Substitutions in a Minibinder Against a Methyltransferase

The target was methylated-DNA--[protein]-cysteine S-methyltransferase from Corynebacterium.

Target sequence: MDMFALRTLDTPFGPLTVVAGDAGVRRVLFRGALIDDRPGSGVAARHATQAVGEIGEYLAGERQVFEVSLDVPEPVTFTQRAQAALRGIPFGETVSYAELAELAGNARAFRAAGSACASNPLPVLVPCHRVLASGGGIGGFAGGLTFKRGLLELEGMRF

Starting binder sequence: SEKKKKEYFEKIIKEIVKYLLSGEPYGKDDGKPNDEFEDVYLKLLILLFRLQENPNSKDAEKILKEAVKEFKKLKKIVKKAKKEEEEEEEEEEQ

The two are predicted to dock like this:
């Protein structure tokens, strides 16, 4: 049976819950978990605890690069390739949805790149907040635009 | 028997955990929190944790039934989102 762990971090933008298995962090949820606060043990718990710690450091301005292991699929589909390309966008930099689509292998698929960002299971750790609309608009974010704006401002961008 | 009942619970729990860890993502590109998916996903994780901690409790069957209900709801949410994603990709290719 696969094991999981979850750990919750309060942030200025609301709680985040990290879900991890033995291979690494599997999801970040824009929700708090209200149970006996540390489900899971072992390797999965170490991943979840590390992720929460690193996110906390990032939000405090003390970390720009995440080291925690992520459990992500091989990038076979366009969505998976777009999500893999997100990991290459550096702190403090952005790309457009069209640029993300090109990095994912189909420059014309900018709406599908938007959907890939919206379906990103690992927001914050996989930086879908760094993708913007080409007209200078903020675009979308599954955690809400207040959160996205906060992350972009943290990274030194004016919005 | 209690042995057969326990084996049945473990099989269902294993299936649900495997699905939750499979990484089937869901989201909408509309600038709003994805509350429905995340509520169901997190509730399901909590129900599974309770079953794993106390599989022989008086409430275990009730908790498992609720977990199965949430699991079916989660799969419907994901199936709808995947269908919408496929339709968007087809539109852009035309």
């Amino acid at each position: 049976m696969d094991m999981f762990a979850l750990r919750t971090l309060d942030t200025p933008f609301g709680p985040l819950t990290v879900v991890a298995g033995d291979a690494g962090v599997r999801r970040v949820l824009f929700r708090g978990a209200l149970i006996d606060d540390r489900p899971g043990s072992g390797v999965a718990a170490r991943h979840a605890t590390q992720a929460v710690g690193e996110i906390g450091e990032y939000l405090a301005g003390e970390r720009q690069v995440f080291e925690v292991s992520l459990d992500v699929p091989e990038p076979v589909t366009f969505t998976q390739r777009a999500q893999a390309a997100l990991r290459g966008i550096p702190f403090g930099e952005t790309v457009s949805y069209a640029e993300l689509a090109e990095l994912a292998g189909n420059a014309r698929a900018f709406r599908a790149a938007g959907s890939a960002c919206a379906s990103n299971p690992l927001p914050v750790l996989v930086p879908c907040h760094r993708v913007l609309a080409s007209g200078g608009g903020i675009g979308g974010f599954a955690g809400g635009l207040t959160f996205k704006r906060g992350l972009l401002e943290l990274e030194g961008m004016r919005f | 028997s209690e042995k057969k009942k326990k084996e049945y619970f473990e099989k269902i729990i294993k299936e649900i955990v495997k699905y939750l860890l499979s990484g089937e993502p869901y989201g909408k590109d509309d600038g709003k929190p994805n509350d429905e998916f995340e509520d169901v996903y997190l509730k399901l994780l909590i129900l599974l944790f309770r079953l794993q901690e106390n599989p022989n409790s008086k409430d275990a069957e009730k908790i498992l039934k609720e977990a199965v209900k949430e699991f079916k709801k989660l799969k419907k949410i994901v199936k709808k989102a995947k269908k919408e994603e496929e339709e968007e990709e087809e539109e852009e290719e035309q």

Every structure and binding outcome described here was computed rather than measured.

1. Binder substitution: glycine 23 to aspartate; predicted classification: affinity-neutral. In the binder's loop, Gly23 had only grazed target Arg26 and Arg27, whereas Asp23 lay against target Pro73 and hydrogen-bonded to Gln80. Binder Tyr26 and Gly27 gained hydrogen bonds, but Glu24 lost its backbone bond to target Arg27. These changes may have offset one another. The starting design remained the reference.

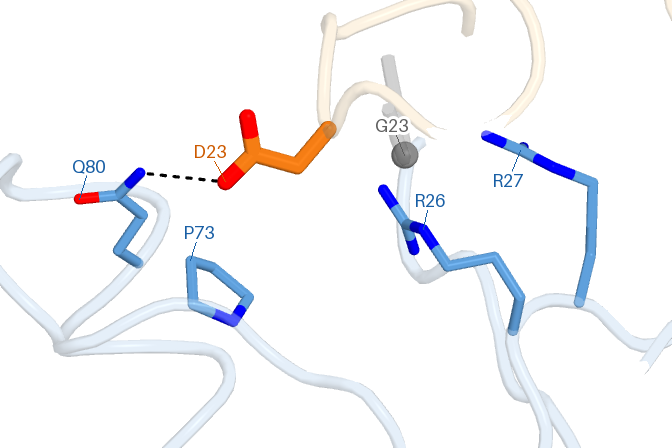
Glycine 23 to aspartate, with the old residue gray, the new one orange, and target Arg26, Arg27, Pro73 and Gln80 blue. These views use one predicted model apiece and draw its polar contacts as dashes; the text counts only contacts that most of the models share.

2. Changing glutamate 88 to isoleucine gave an improvement in predicted binding. In the binder's third helix, Glu88 had hydrogen-bonded to target Ser115; Ile88 instead rested on target Arg111 and Ala112. An alanine methyl group and the hydrocarbon stem of arginine plausibly suited a compact nonpolar partner. Binder Glu89 also gained a hydrogen bond to target Thr79. This variant became the reference.

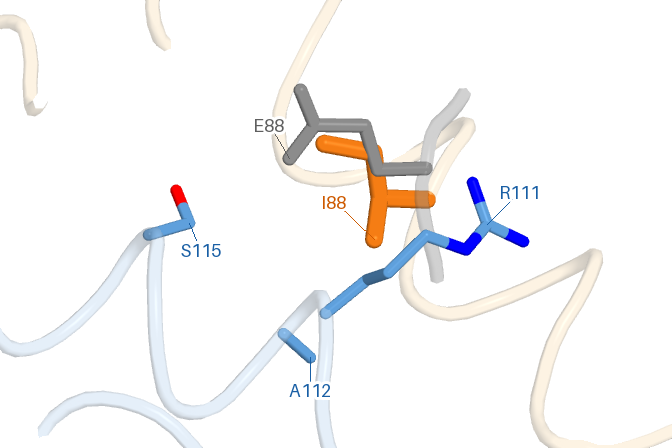
Glutamate 88 to isoleucine, with target Arg111, Ala112 and Ser115.

3. In this binder, glutamate 38 to aspartate reduced predicted binding. Glu38, in the second helix, had lain across target Leu29, Phe30 and Arg31 and hydrogen-bonded to the Phe30 backbone. Asp38 kept that bond but packed only against Leu29. With charge unchanged, the loss of one methylene group of reach was the likely cause. The reference was retained.

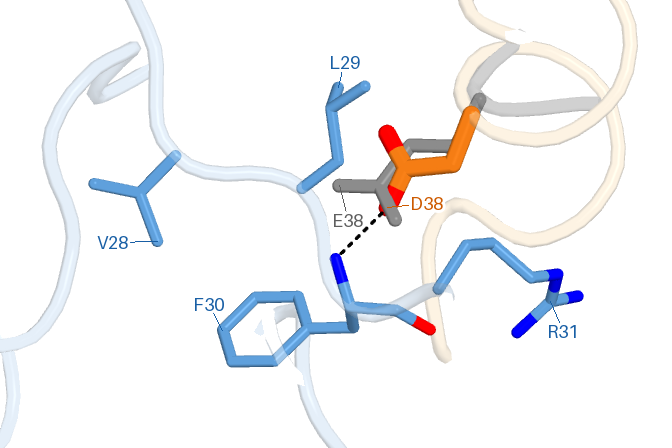
Glutamate 38 to aspartate, with target Leu29, Phe30 and Arg31.

4. The variant combining valine 17 to serine, leucine 45 to alanine and glutamate 85 to isoleucine was predicted to bind more avidly than the reference. Ser17, in the first helix, kept valine's contacts with target Met3 and Phe4. Ala45, in the second, retained target Phe4 but gave up Leu6 and Val19. Ile85, in the third, lost a hydrogen bond to target Thr79 and made only faint contact.

Meanwhile, binder Leu20 and Phe49 gained contact with target Phe4, and binder Leu21 with target Gly21. Smaller side chains may have let the helices settle around Phe4, although no substitution could be credited alone. All three were carried into the new reference.

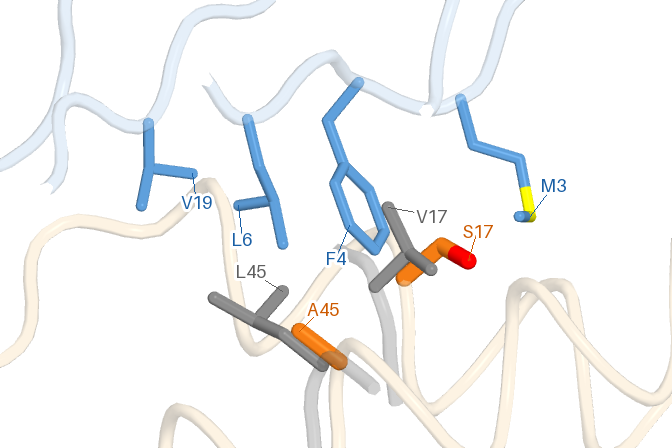
Leucine 45 to alanine and valine 17 to serine, with target Met3, Phe4, Leu6 and Val19.

5. With tyrosine 41 changed to threonine, predicted affinity fell sharply. Tyr41, in the second helix, had covered target Val19, Arg27 and Leu29, and without it no reliable binding arrangement emerged. Threonine was probably too short to replace an aromatic ring spanning three strand residues. The substitution was discarded.

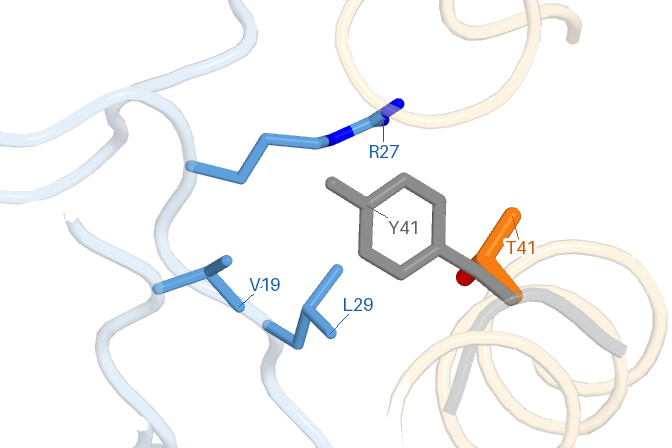
Tyrosine 41 to threonine, with target Val19, Arg27 and Leu29.

6. Substitution: glutamate 38 to leucine; predicted classification: strongly affinity-reducing. In the current reference, Glu38 formed a salt bridge with target Arg31 as well as its hydrogen bond to the Phe30 backbone. A leucine side chain could supply neither, and the variant could not be placed with confidence. Taken with the aspartate result, this suggested a need for both length and a carboxylate. Glu38 stayed.

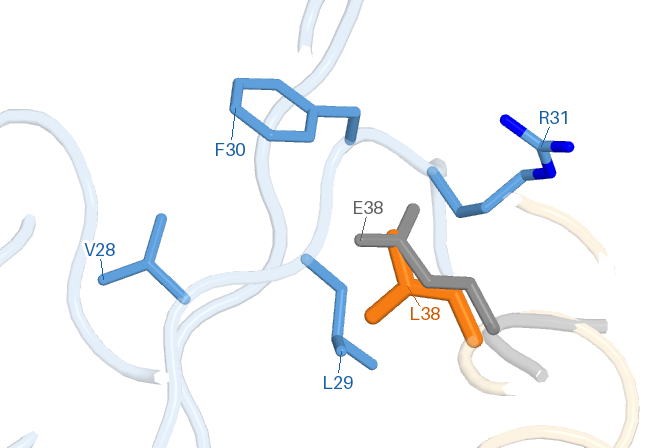
Glutamate 38 to leucine, overlaid on the reference pose, with target Leu29, Phe30 and Arg31.

7. Introducing tyrosine 26 to proline, aspartate 29 to leucine and glutamate 92 to aspartate brought a steep decline in predicted binding. Loop residues Tyr26 and Asp29 had merely brushed the target near Ala118. Glu92, in the third helix, had hydrogen-bonded to the backbone of target Arg111 and Ala112. The variant's position was uncertain. Either shortening Glu92 or constraining the loop with proline could have contributed, and the set was dropped.

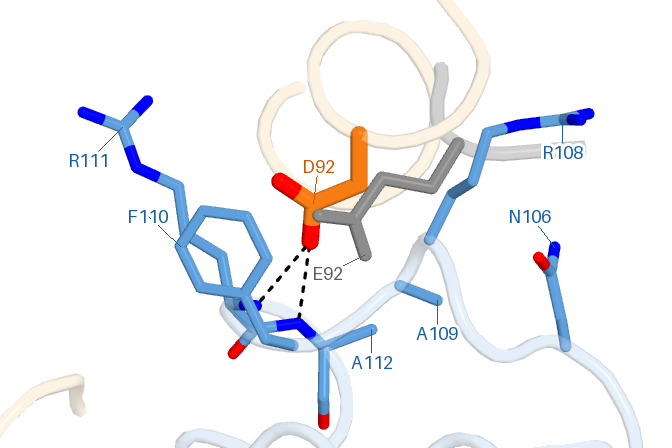
Glutamate 92 to aspartate, with target Asn106, Ala109, Arg111 and Ala112.

8. Glycine 27 to asparagine greatly reduced predicted binding. Gly27, in the binder's loop, had made only slight contact with target Ala118 and Ser119, yet the variant yielded no dependable complex. The contacts did not explain this; the loop may have needed glycine's flexibility or small size. Gly27 was kept.

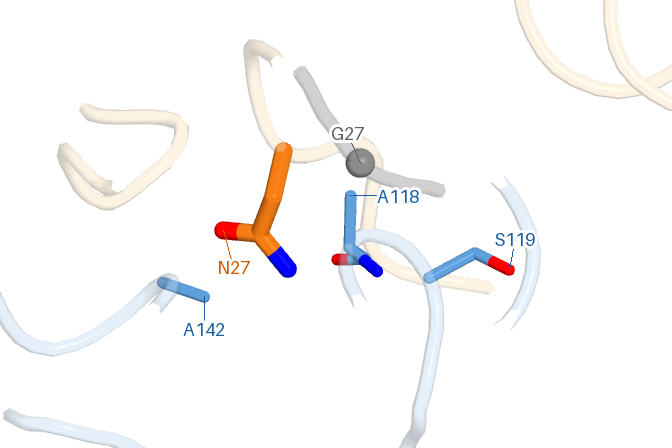
Glycine 27 to asparagine, overlaid on the reference pose, with target Ala118, Ser119 and Ala142.

9. The variant carrying tyrosine 26 to serine, glycine 27 to threonine and glutamate 38 to tryptophan was expected to bind far less avidly than the reference. The two loop residues had skimmed target Ala118 and Ser119, while tryptophan removed the carboxylate paired with target Arg31. No convincing pose was found. Positions 27 and 38 had each proved sensitive alone, so either might have been responsible. None was adopted.

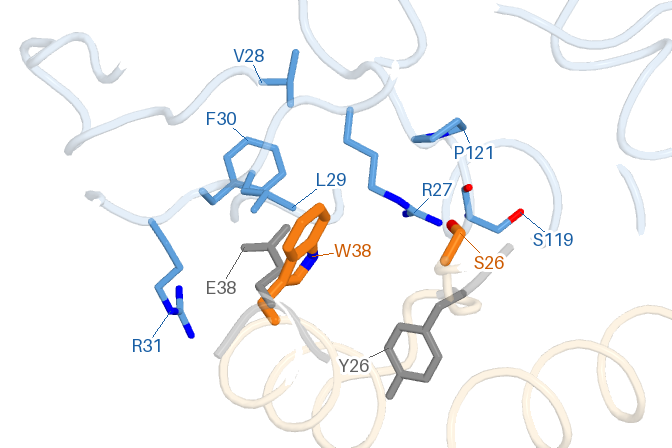
Glutamate 38 to tryptophan and tyrosine 26 to serine, overlaid on the reference pose, with target Leu29, Phe30, Arg31 and Ser119.

10. With tyrosine 26 to serine, proline 33 to leucine and leucine 48 to glutamine, predicted affinity decreased markedly. Tyr26 had been peripheral, as had Pro33 beside target Ala142 and Gly143, while Leu48 in the second helix had rested on target Phe4. The variant had no trustworthy placement. A polar amide beside Phe4 or a loosened loop were possible causes that could not be separated. The reference stood.

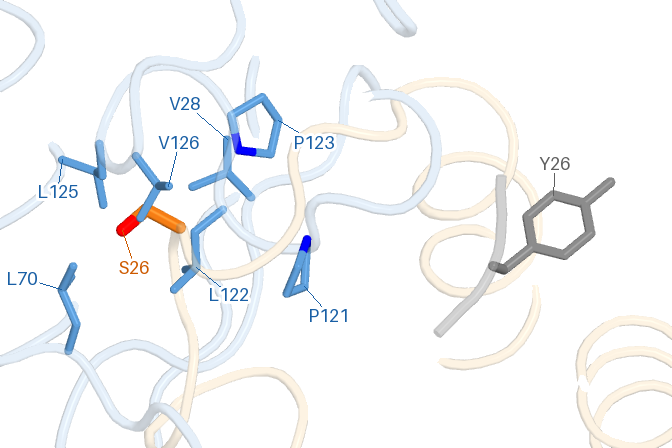
Tyrosine 26 to serine, overlaid on the reference pose, with target Pro121, Leu122 and Pro123.

11. Substitutions: glycine 23 to arginine, proline 25 to glutamine and glycine 31 to asparagine; predicted classification: strongly affinity-reducing. All three loop positions had touched the target only lightly. Arg23 gained a salt bridge with target Asp71 and contacts with Val72 and Pro73, Gln25 remained marginal, and Asn31 made no steady contact. Elsewhere, binder Ser17 lost target Phe4 and binder Ile88 lost target Arg111. A reshaped loop may have displaced the helices at a cost exceeding the new bridge. The variant was set aside.

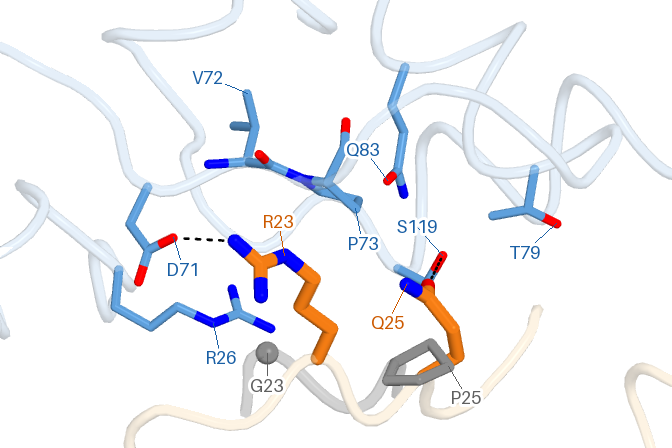
Glycine 23 to arginine and proline 25 to glutamine, with target Asp71, Val72, Pro73 and Ser119.

12. Changing isoleucine 88 to tyrosine produced a decline in predicted binding. Tyr88 lay against the same target residues, Arg111 and Ala112, and binder Asp29 and Asp39 even gained contacts. The contacts therefore did not account for the result, though the large ring may have fitted less well than a compact aliphatic group. Ile88 was retained.

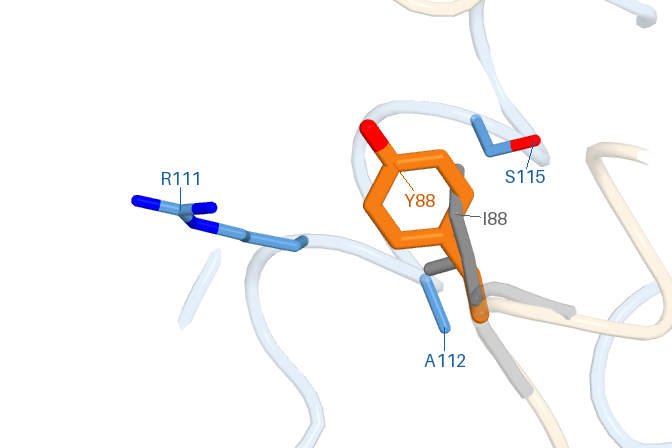
Isoleucine 88 to tyrosine, with target Arg111, Ala112 and Ser115.

13. In this binder, glutamate 92 to isoleucine severely reduced predicted binding. Glu92 had lain against target Ala109 and Arg111 while hydrogen-bonding to the backbone of Arg111 and Ala112, near the start of a target helix. Exposed amide groups at such sites favor a carboxylate, which isoleucine lacks. This probably explained why no reliable complex was obtained. Glu92 stayed.

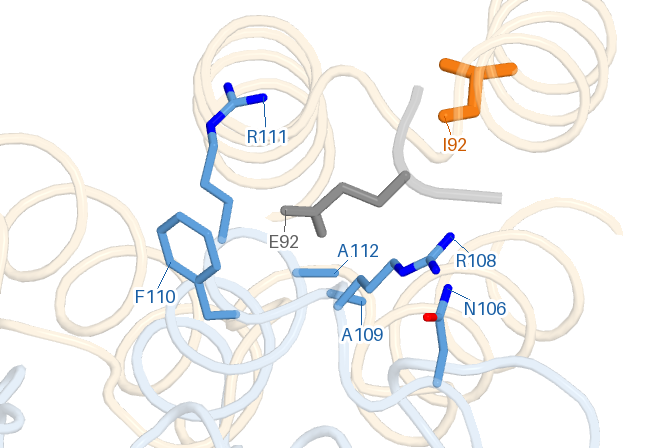
Glutamate 92 to isoleucine, overlaid on the reference pose, with target Ala109, Arg111 and Ala112.

14. The leucine 21 to phenylalanine variant was predicted to bind much less avidly than the reference. In the first helix, Phe21 kept leucine's contacts with target Phe4, Gly21 and Arg26 and added a backbone hydrogen bond to Arg26. However, binder Ser17, Tyr41 and Phe49 lost contact with target Phe4, Val19 and Gly40, respectively. The bulkier ring may have wedged the surfaces apart. Leu21 was kept.

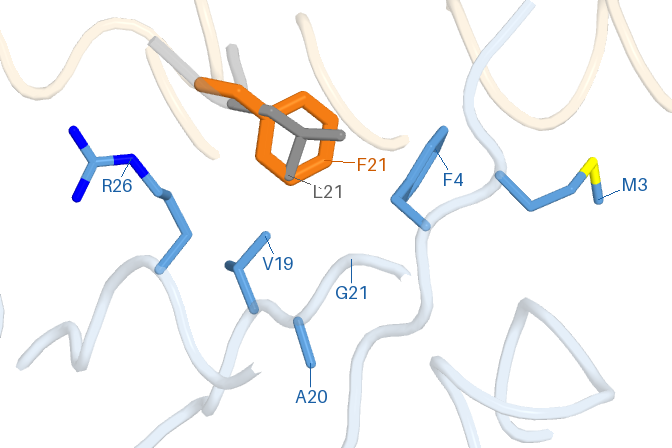
Leucine 21 to phenylalanine, with target Phe4, Val19, Gly21 and Arg26.

15. With glutamate 24 changed to arginine, predicted affinity decreased. This loop position kept its backbone hydrogen bond to target Arg27, but binder Ser17 lost target Phe4 and binder Phe49 lost target Leu6. Placing a positive charge near target Arg27 may have shifted the binder. The reference was unchanged.

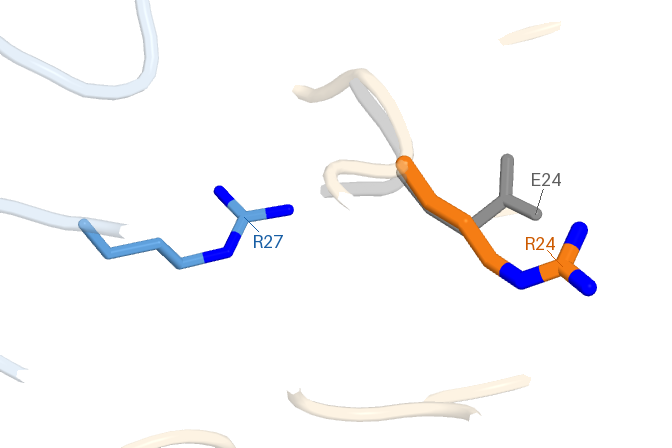
Glutamate 24 to arginine, with target Arg27.

16. Substitutions: glutamate 38 to tryptophan, aspartate 39 to serine and glutamate 53 to lysine; predicted classification: strongly affinity-reducing. In the second helix, Glu38 and Asp39 had both formed salt bridges with target Arg31, while Glu53 sat near the like-charged target Asp37. The variant could not be confidently positioned. Losing both bridges probably outweighed any relief of repulsion, though the effects were not isolated. The set was not carried forward.

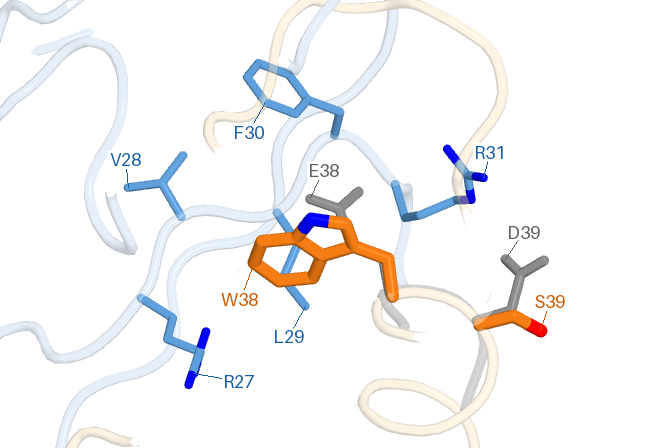
Glutamate 38 to tryptophan and aspartate 39 to serine, overlaid on the reference pose, with target Leu29, Phe30 and Arg31.

The best design was variant 4, which carried Ser17, Ala45, Ile85 and Ile88. It was predicted to bind far better than the starting design, with a confidently modelled interface.

Final binder sequence: SEKKKKEYFEKIIKEISKYLLSGEPYGKDDGKPNDEFEDVYLKLAILLFRLQENPNSKDAEKILKEAVKEFKKLKKIVKKAKKEIEEIEEEEEQ

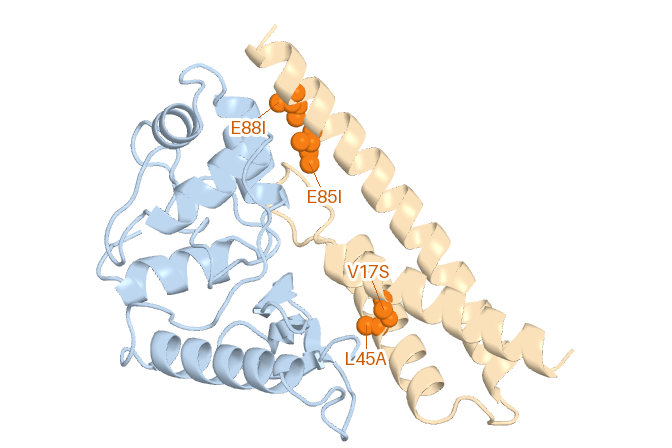
The whole final complex, with the target pale blue, the binder pale orange and the side chains that differ from the start as orange spheres.

The predictions favored a binder that met three regions of this target. Around target Phe4, they favored nonpolar packing from binder Leu20, Leu21, Leu48 and Phe49, with the small Ser17 and Ala45 supported only as part of a combination. Along the target's strands, they favored the aromatic Tyr41 over Val19, Arg27 and Leu29, and a full-length glutamate at binder position 38, which joined Asp35 and Asp39 in pairing with target Arg31. At target Arg111 and Ala112, they favored a compact hydrophobic residue at binder position 88 and a glutamate at 92 to engage the backbone.

The predictions weighed against replacing Glu38 or Glu92, shrinking Tyr41, placing aromatic rings at 21 or 88, and putting a positive charge at 24. They also favored keeping the loop's Gly27, even though it made little direct contact with the target.